Researcher: The target is the histidine-containing phosphotransfer protein of Asparagus officinalis.

Target sequence: MASMNPKERRDAFADSMIAEGLLDQQFNQLLMLEEDGGGFLVEVIKLFCDDSERMISELSSLIDQPVVDFQKVGSFVHQLKGSSSSIGAHNIMVACMHFRQFCEQNDKQGCFRALNAVKNEYYRLQAKFNILVQLSREC

Starting binder: PSRRAAEALEFLSEFAEGLIEMLQRRLERAGDSDGASDEEKRRVIKRMKKLLRRLRRALRRYPAAEDQ

Computed backbone of the complex, before any changes:
């Protein structure tokens, strides 16, 4: 017995993500951009996830070097912080702020720990985004 | 505009910048792939245009804060 239509289910799930702190309350503005026929939100989420995974992969490779190029690490951290902030992924954005501090200190071990924190927040968000994408496609 | 409308416009403006940067990176990678076809680049550009049109339409709902 369904008490909500597909759009209501999608929106309720997104609200739960906001309540958990995975997303800023302003994420609802992106839901309002969705049109009949859908696809916008799904494409944005896919783009963000693809972009984030590649930057995390690049960061992992750089930090794994015997001598870390902290300028390049800082550049990727800045990009990931920007994309996370733009879609309302607050916890990843904050993790990137801490990551940047370690880059500024040339602290390789700190960067390694910060990357792990970013990965943890990203995978938690990604798991929820996969459900949100599924719900969005049922609209 | 109300305070809520101004906040929404600010968020959507920052989202637009981030979306453009993510799309630029996506397009750059399509061009960097050995064996990437012109068709793949055209497909990425077509999707970028569609997303930007939707964003432009959404931004028209929020009148800009007064310029003063």
């Amino acid at each position: 017995m369904a008490s909500m239509n597909p759009k209501e289910r999608r929106d309720a799930f997104a609200d739960s993500m906001i309540a958990e702190g995975l997303l800023d309350q302003q994420f609802n503005q992106l839901l309002m951009l969705e049109e009949d026929g859908g696809g916008f939100l799904v494409e944005v989420i896919k783009l963000f996830c693809d972009d984030s995974e590649r930057m995390i992969s690049e960061l992992s490779s750089l930090i794994d070097q015997p001598v870390v190029d902290f300028q390049k690490v800082g550049s990727f951290v800045h990009q990931l912080k920007g994309s996370s902030s733009s879609i309302g992924a607050h916890n990843i954005m904050v993790a990137c702020m801490h990551f940047r501090q370690f880059c500024e200190q040339n602290d390789k071990q700190g960067c390694f720990r910060a990357l792990n924190a970013v990965k943890n927040e990203y995978y938690r968000l990604q798991a929820k985004f996969n459900i949100l994408v599924q719900l969005s496609r049922e609209c | 505009p109300s305070r809520r409308a101004a906040e929404a416009l600010e968020f959507l403006s920052e989202f637009a910048e981030g979306l453009i940067e993510m799309l630029q990176r996506r397009l750059e990678r399509a061009g960097d792939s050995d064996g990437a076809s012109d068709e793949e680049k055209r497909r990425v550009i077509k999707r970028m245009k569609k997303l930007l049109r939707r964003l432009r339409r959404a931004l028209r709902r929020y009148p800009a804060a007064e310029d003063q």

Modeller: All structures and effects described here are computed from predicted binding interfaces, not measured.

Researcher: What does the first step, p.Arg25Thr with p.Arg54Lys in the binder, do?

Modeller: It comes out far behind in the prediction, so the starting design remains the current lead. Binder Arg25 pairs with target Asp51 and rests against Gln79, while binder Arg54 pairs with target Glu35 and touches Phe40. With both replaced, the binder cannot be placed reliably, and this step alone cannot divide the blame.

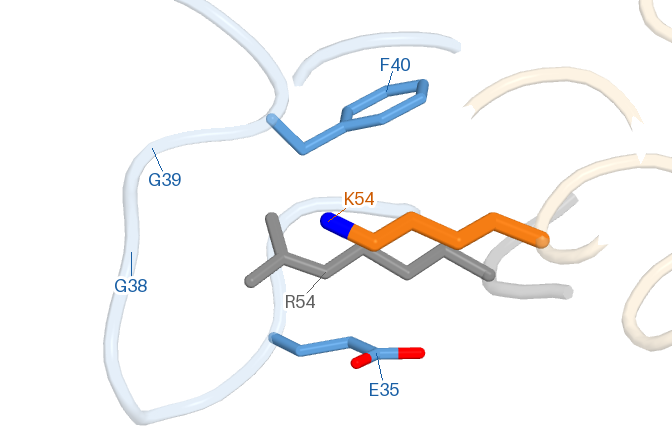
The p.Arg54Lys replacement near target Glu35 and Phe40, with the old side chain gray, the new one orange and target residues blue. Only one of the repeated predictions is pictured each time, with dashes for its possible hydrogen bonds; a bond that most other predictions lack is treated as absent in the text.

Researcher: And p.Arg47Gly with p.Arg54Tyr?

Modeller: Predicted affinity is about the same, and neither is kept. The binder's second helix gives up its salt bridges from these positions to target Glu43 and Glu35, though Tyr54 still lies against target Phe40. Those charge pairs seem dispensable.

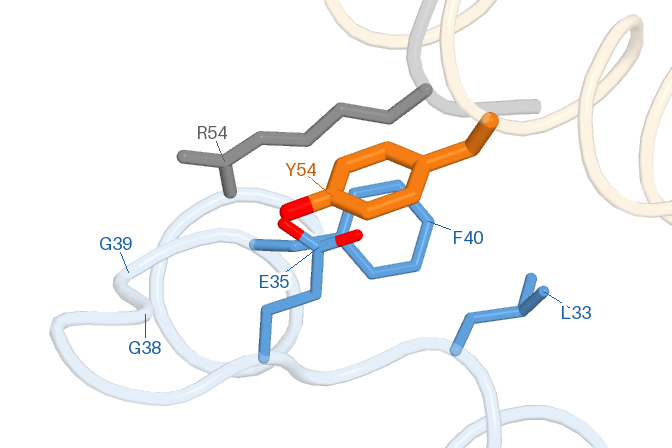
The p.Arg54Tyr replacement with target Leu33, Glu35 and Phe40.

Researcher: What about p.Leu12Met and p.Leu23Phe, in the first helix?

Modeller: The calculation finds little difference, so the current lead stays. Met12 keeps leucine's contact with target Leu33 but not with Gln29, and Phe23 meets target Leu47 as leucine does. Both remain hydrophobic, which may explain the tolerance.

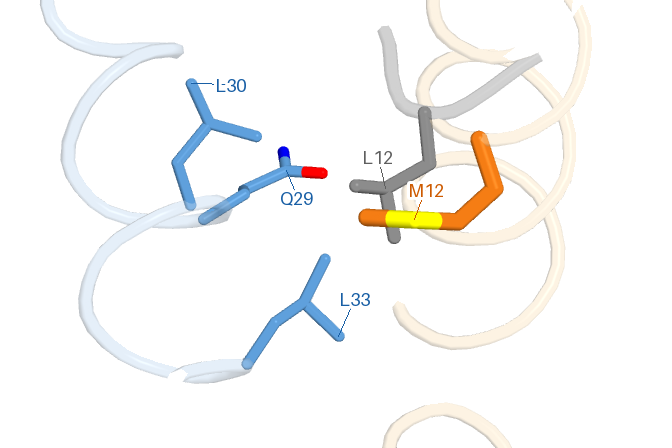
The p.Leu12Met replacement with target Gln29, Leu30 and Leu33.

Researcher: How do p.Phe11Asn and p.Ala58Lys fare?

Modeller: They give a predicted gain and are both carried into the current lead. Phe11 lies against target Gln26, Gln29 and Leu30; the smaller, polar Asn11 keeps Gln29 and makes a backbone hydrogen bond with Gln26. Ala58 just contacts target Leu33, whereas the long lysine also reaches Phe40, hydrogen-bonds to the Leu33 backbone and pairs with Asp36.

Binder Glu14 gains hydrogen bonds to target Ser85 and Ser86, while binder Arg57 and Tyr62 lose their links to target Glu35 and Gln29. A better polar fit is plausible, but neither replacement can take the credit alone.

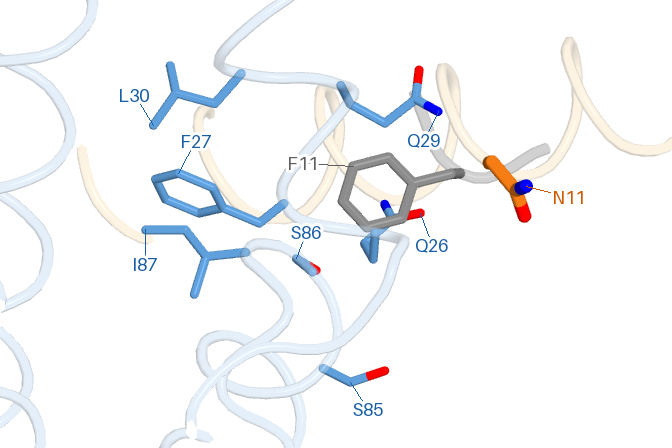
The p.Phe11Asn replacement with target Gln26, Gln29, Leu30, Ser85 and Ser86.

Researcher: What happens with p.Arg29Phe?

Modeller: The calculation disfavors it. The ring still touches target Arg54 and removes the like-charge pairing there, but it cannot form arginine's salt bridge to target Asp50. Binder Arg26 loses Asp50 too, and Lys58 loses target Asp36. The lost attraction apparently outweighs the relieved repulsion.

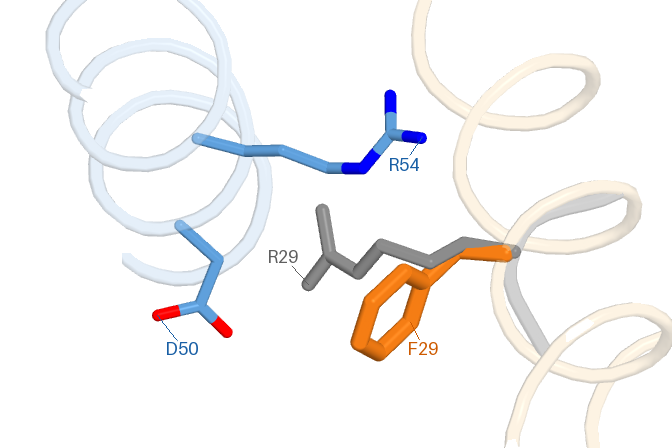
The p.Arg29Phe replacement with target Asp50 and Arg54.

Researcher: And p.Leu12Phe?

Modeller: That is expected to be a weaker binder. In the current lead, Leu12 nestles against target Met32 and Leu33, but the ring meets Gln29 instead. Binder Leu19 also loses target Phe40, and Arg26 loses target Asp50, suggesting that the bulkier side chain shifts the helix.

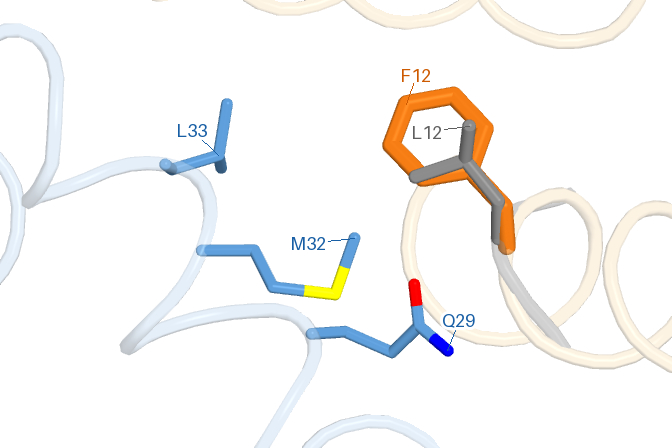
The p.Leu12Phe replacement with target Gln29, Met32 and Leu33.

Researcher: Suppose p.Leu12Phe comes with p.Ala16Asn?

Modeller: The pair also trails the current lead in the prediction. Phe12 holds target Leu33 but not Met32, and binder position 16 has no consistent contact before or after. Binder Phe15 and Leu19 lose target Val44 and Phe40 respectively, so hydrophobic packing again seems disturbed.

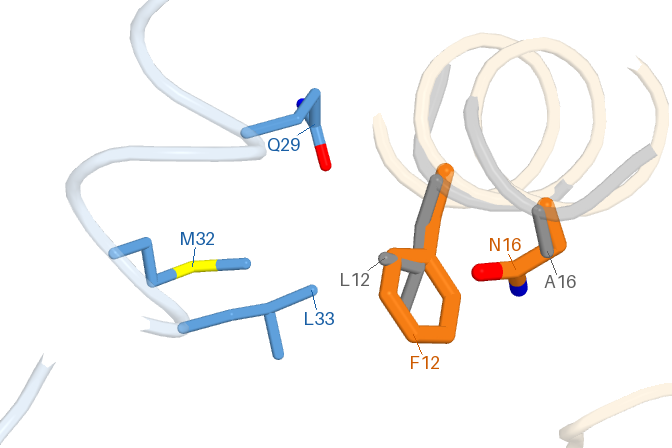
The p.Leu12Phe and p.Ala16Asn replacements with target Gln29, Met32 and Leu33.

Researcher: And p.Leu12Phe with p.Ser33Thr?

Modeller: Predicted affinity is lower. Phe12 leaves target Met32 and Leu33 and only grazes Gln29, while binder position 33, in a loop, makes no lasting contact as either residue. Binder Phe15 loses target Val44, and Leu19 and Leu55 lose target Phe40. The shared phenylalanine is the likely cause.

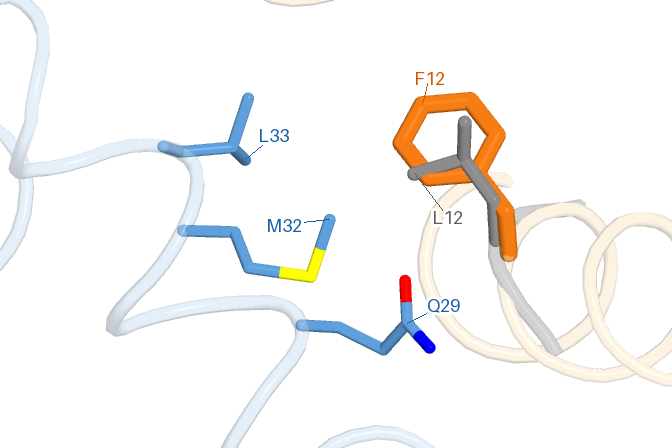
The p.Leu12Phe replacement with target Gln29, Met32 and Leu33.

Researcher: What does p.Arg25Gln do?

Modeller: It brings a large predicted loss, leaving no dependable binding arrangement. Glutamine is polar but shorter and uncharged, so it cannot reproduce the salt bridge to target Asp51. This single replacement suggests that binder Arg25 is an anchor, despite the like charge of target Arg54 nearby.

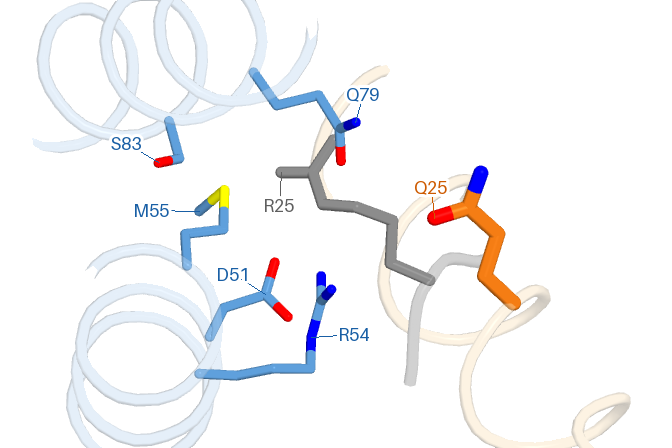
The p.Arg25Gln replacement with target Asp51, Arg54 and Gln79.

Researcher: How about p.Phe15Ile with p.Leu19Ile?

Modeller: Together they come out behind in the prediction. Phe15 spans target Gln29, Leu30, Leu33 and Val44; isoleucine loses the last two and picks up Gln26. Ile19 keeps leucine's contacts with target Phe40 and Val44, which casts suspicion on position 15.

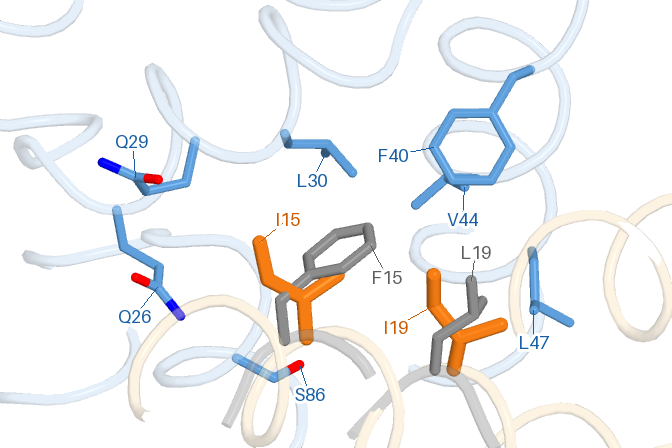
The p.Phe15Ile and p.Leu19Ile replacements with target Gln26, Leu30, Phe40 and Val44.

Researcher: And p.Ala16Asn with p.Leu19Ile?

Modeller: That combination is disfavored by the calculation. Ile19 keeps target Val44 but loses Phe40, and binder Phe15 loses Val44. Binder Arg54 and Lys58 also drop their hydrogen bonds to the target backbone. Asn16, like alanine, has no stable contact, though its poorer helix propensity could matter.

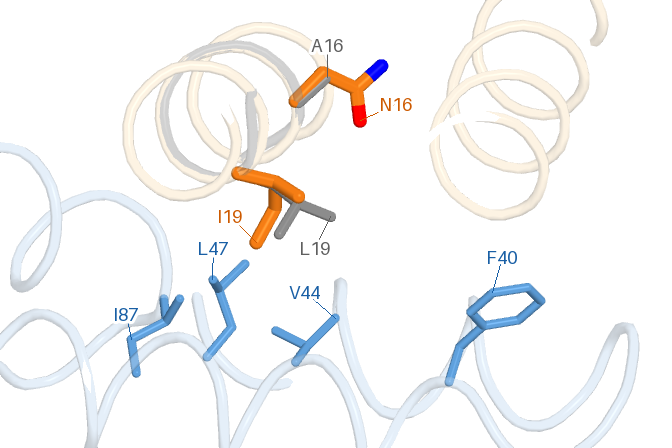
The p.Leu19Ile and p.Ala16Asn replacements with target Phe40, Val44 and Leu47.

Researcher: What about p.Leu12Tyr with p.Arg25Lys?

Modeller: Predicted affinity is far lower. Tyr12 retains target Met32 and Leu33, but Lys25, though positive, holds neither Asp51 nor Gln79. Binder Asn11 and Glu14 lose their hydrogen bonds as well. Arginine's reach and broad guanidinium group may matter beyond its charge, although tyrosine could share the blame.

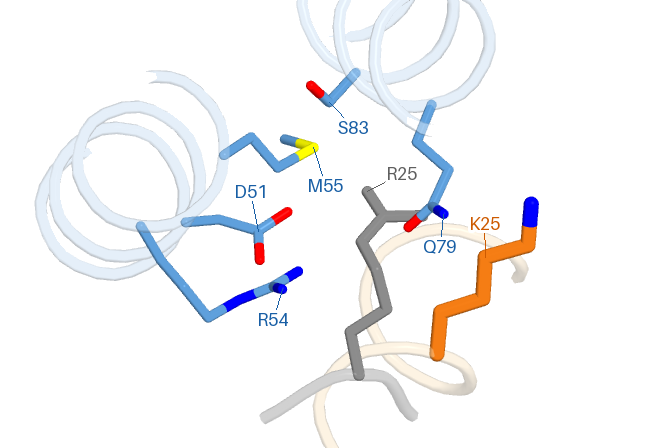
The p.Arg25Lys replacement with target Asp51, Arg54 and Gln79.

Researcher: What does p.Phe15Ile do by itself?

Modeller: It gives a predicted loss. Isoleucine again trades target Leu33 and Val44 for Gln26. Binder Glu14 gains a hydrogen bond to target Gln26 but loses its backbone bond with Ser86, and Leu55 moves from target Phe40 to Leu33. The smaller, branched side chain probably cannot cover the hydrophobic patch as the ring does.

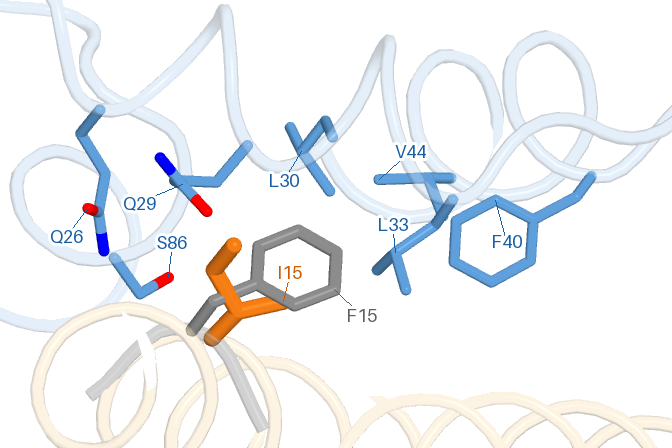
The p.Phe15Ile replacement with target Gln26, Leu30, Leu33 and Val44.

Researcher: And p.Gly31Arg?

Modeller: It comes out ahead in the prediction and joins the current lead. Neither residue touches the target consistently, so the contacts do not explain this. Replacing a flexible glycine might steady the binder's first helix, but that is conjecture.

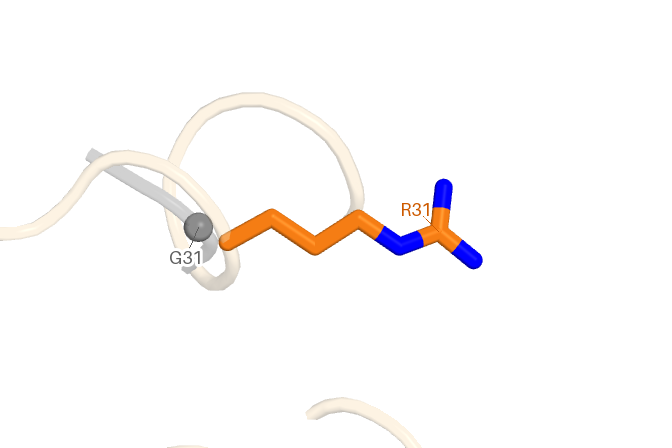
The p.Gly31Arg replacement, with no target residue close enough to draw.

Researcher: How does p.Ala8Leu compare with that design?

Modeller: The two are about level in the prediction, and alanine stays. Leucine reaches target Met32 where alanine has no regular partner, and binder Arg61 switches from target Asp36 to Glu35. The added hydrophobic contact seems to offer little.

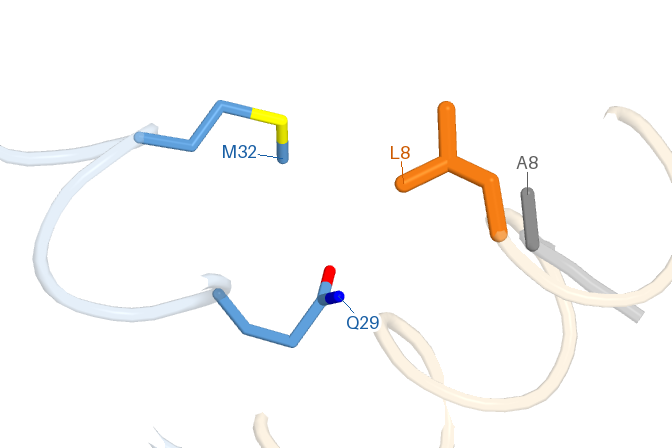
The p.Ala8Leu replacement with target Gln29 and Met32.

Researcher: And p.Leu19Ile alone?

Modeller: Predicted affinity hardly changes, and leucine stays. Leu19 sits against target Phe40 and Val44, whereas isoleucine merely brushes Val44 and Leu47. Binder Phe15 exchanges target Val44 for Ile87, and Leu12 gains target Gln29, perhaps compensating. The earlier losses involving Ile19 therefore probably owe more to its partner replacements, or to the combinations.

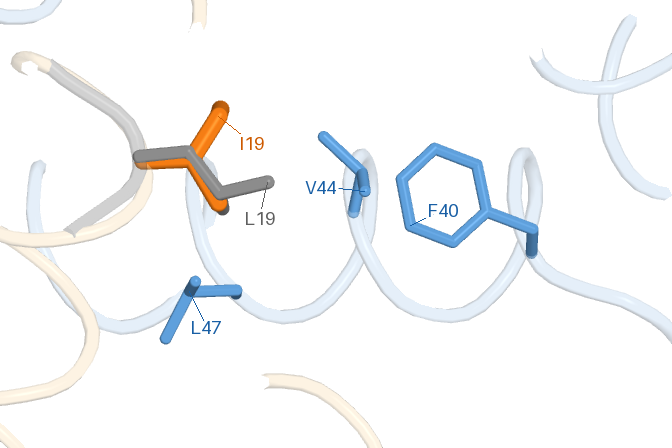
The p.Leu19Ile replacement with target Phe40, Val44 and Leu47.

Researcher: Which design is best overall?

Modeller: The one carrying p.Phe11Asn, p.Ala58Lys and p.Gly31Arg. It is expected to be a much stronger binder than the start, and its interface is modelled with confidence.

Final binder: PSRRAAEALENLSEFAEGLIEMLQRRLERARDSDGASDEEKRRVIKRMKKLLRRLRRKLRRYPAAEDQ

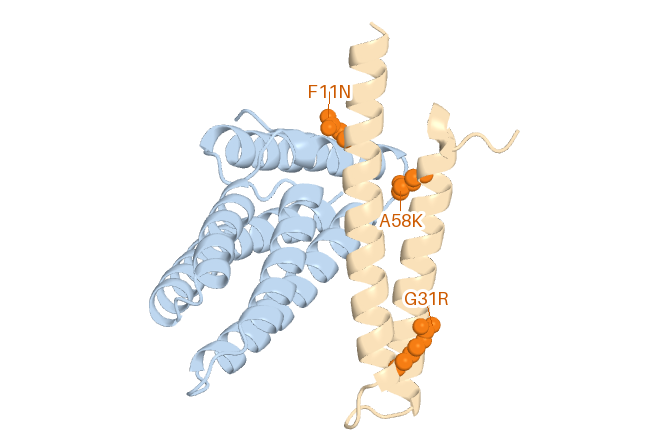
The whole final complex, with the target pale blue, the binder pale orange and side chains that differ from the start as orange spheres.

Researcher: What does this target want from a binder?

Modeller: The predictions favor a hydrophobic center with charged and polar edges. Binder Phe15 supplies a broad ring over target Leu30, Leu33, Phe40 and Val44, flanked by aliphatic side chains at binder positions 12 and 19. Binder Met22 and Leu23 cover target Leu47, while Leu51 and Leu55 meet target Phe40.

Arginine is favored at binder position 25, facing target Asp51, and at 29, facing Asp50. Asn11 and Lys58 are favored as a pair, with hydrogen bonds to target Gln26 and Leu33, and Arg31 helps without direct contact. The salt bridges from binder positions 47 and 54 look optional.

The calculations argue against an aromatic ring at binder position 12, isoleucine at 15, phenylalanine at 29 and, above all, giving up Arg25.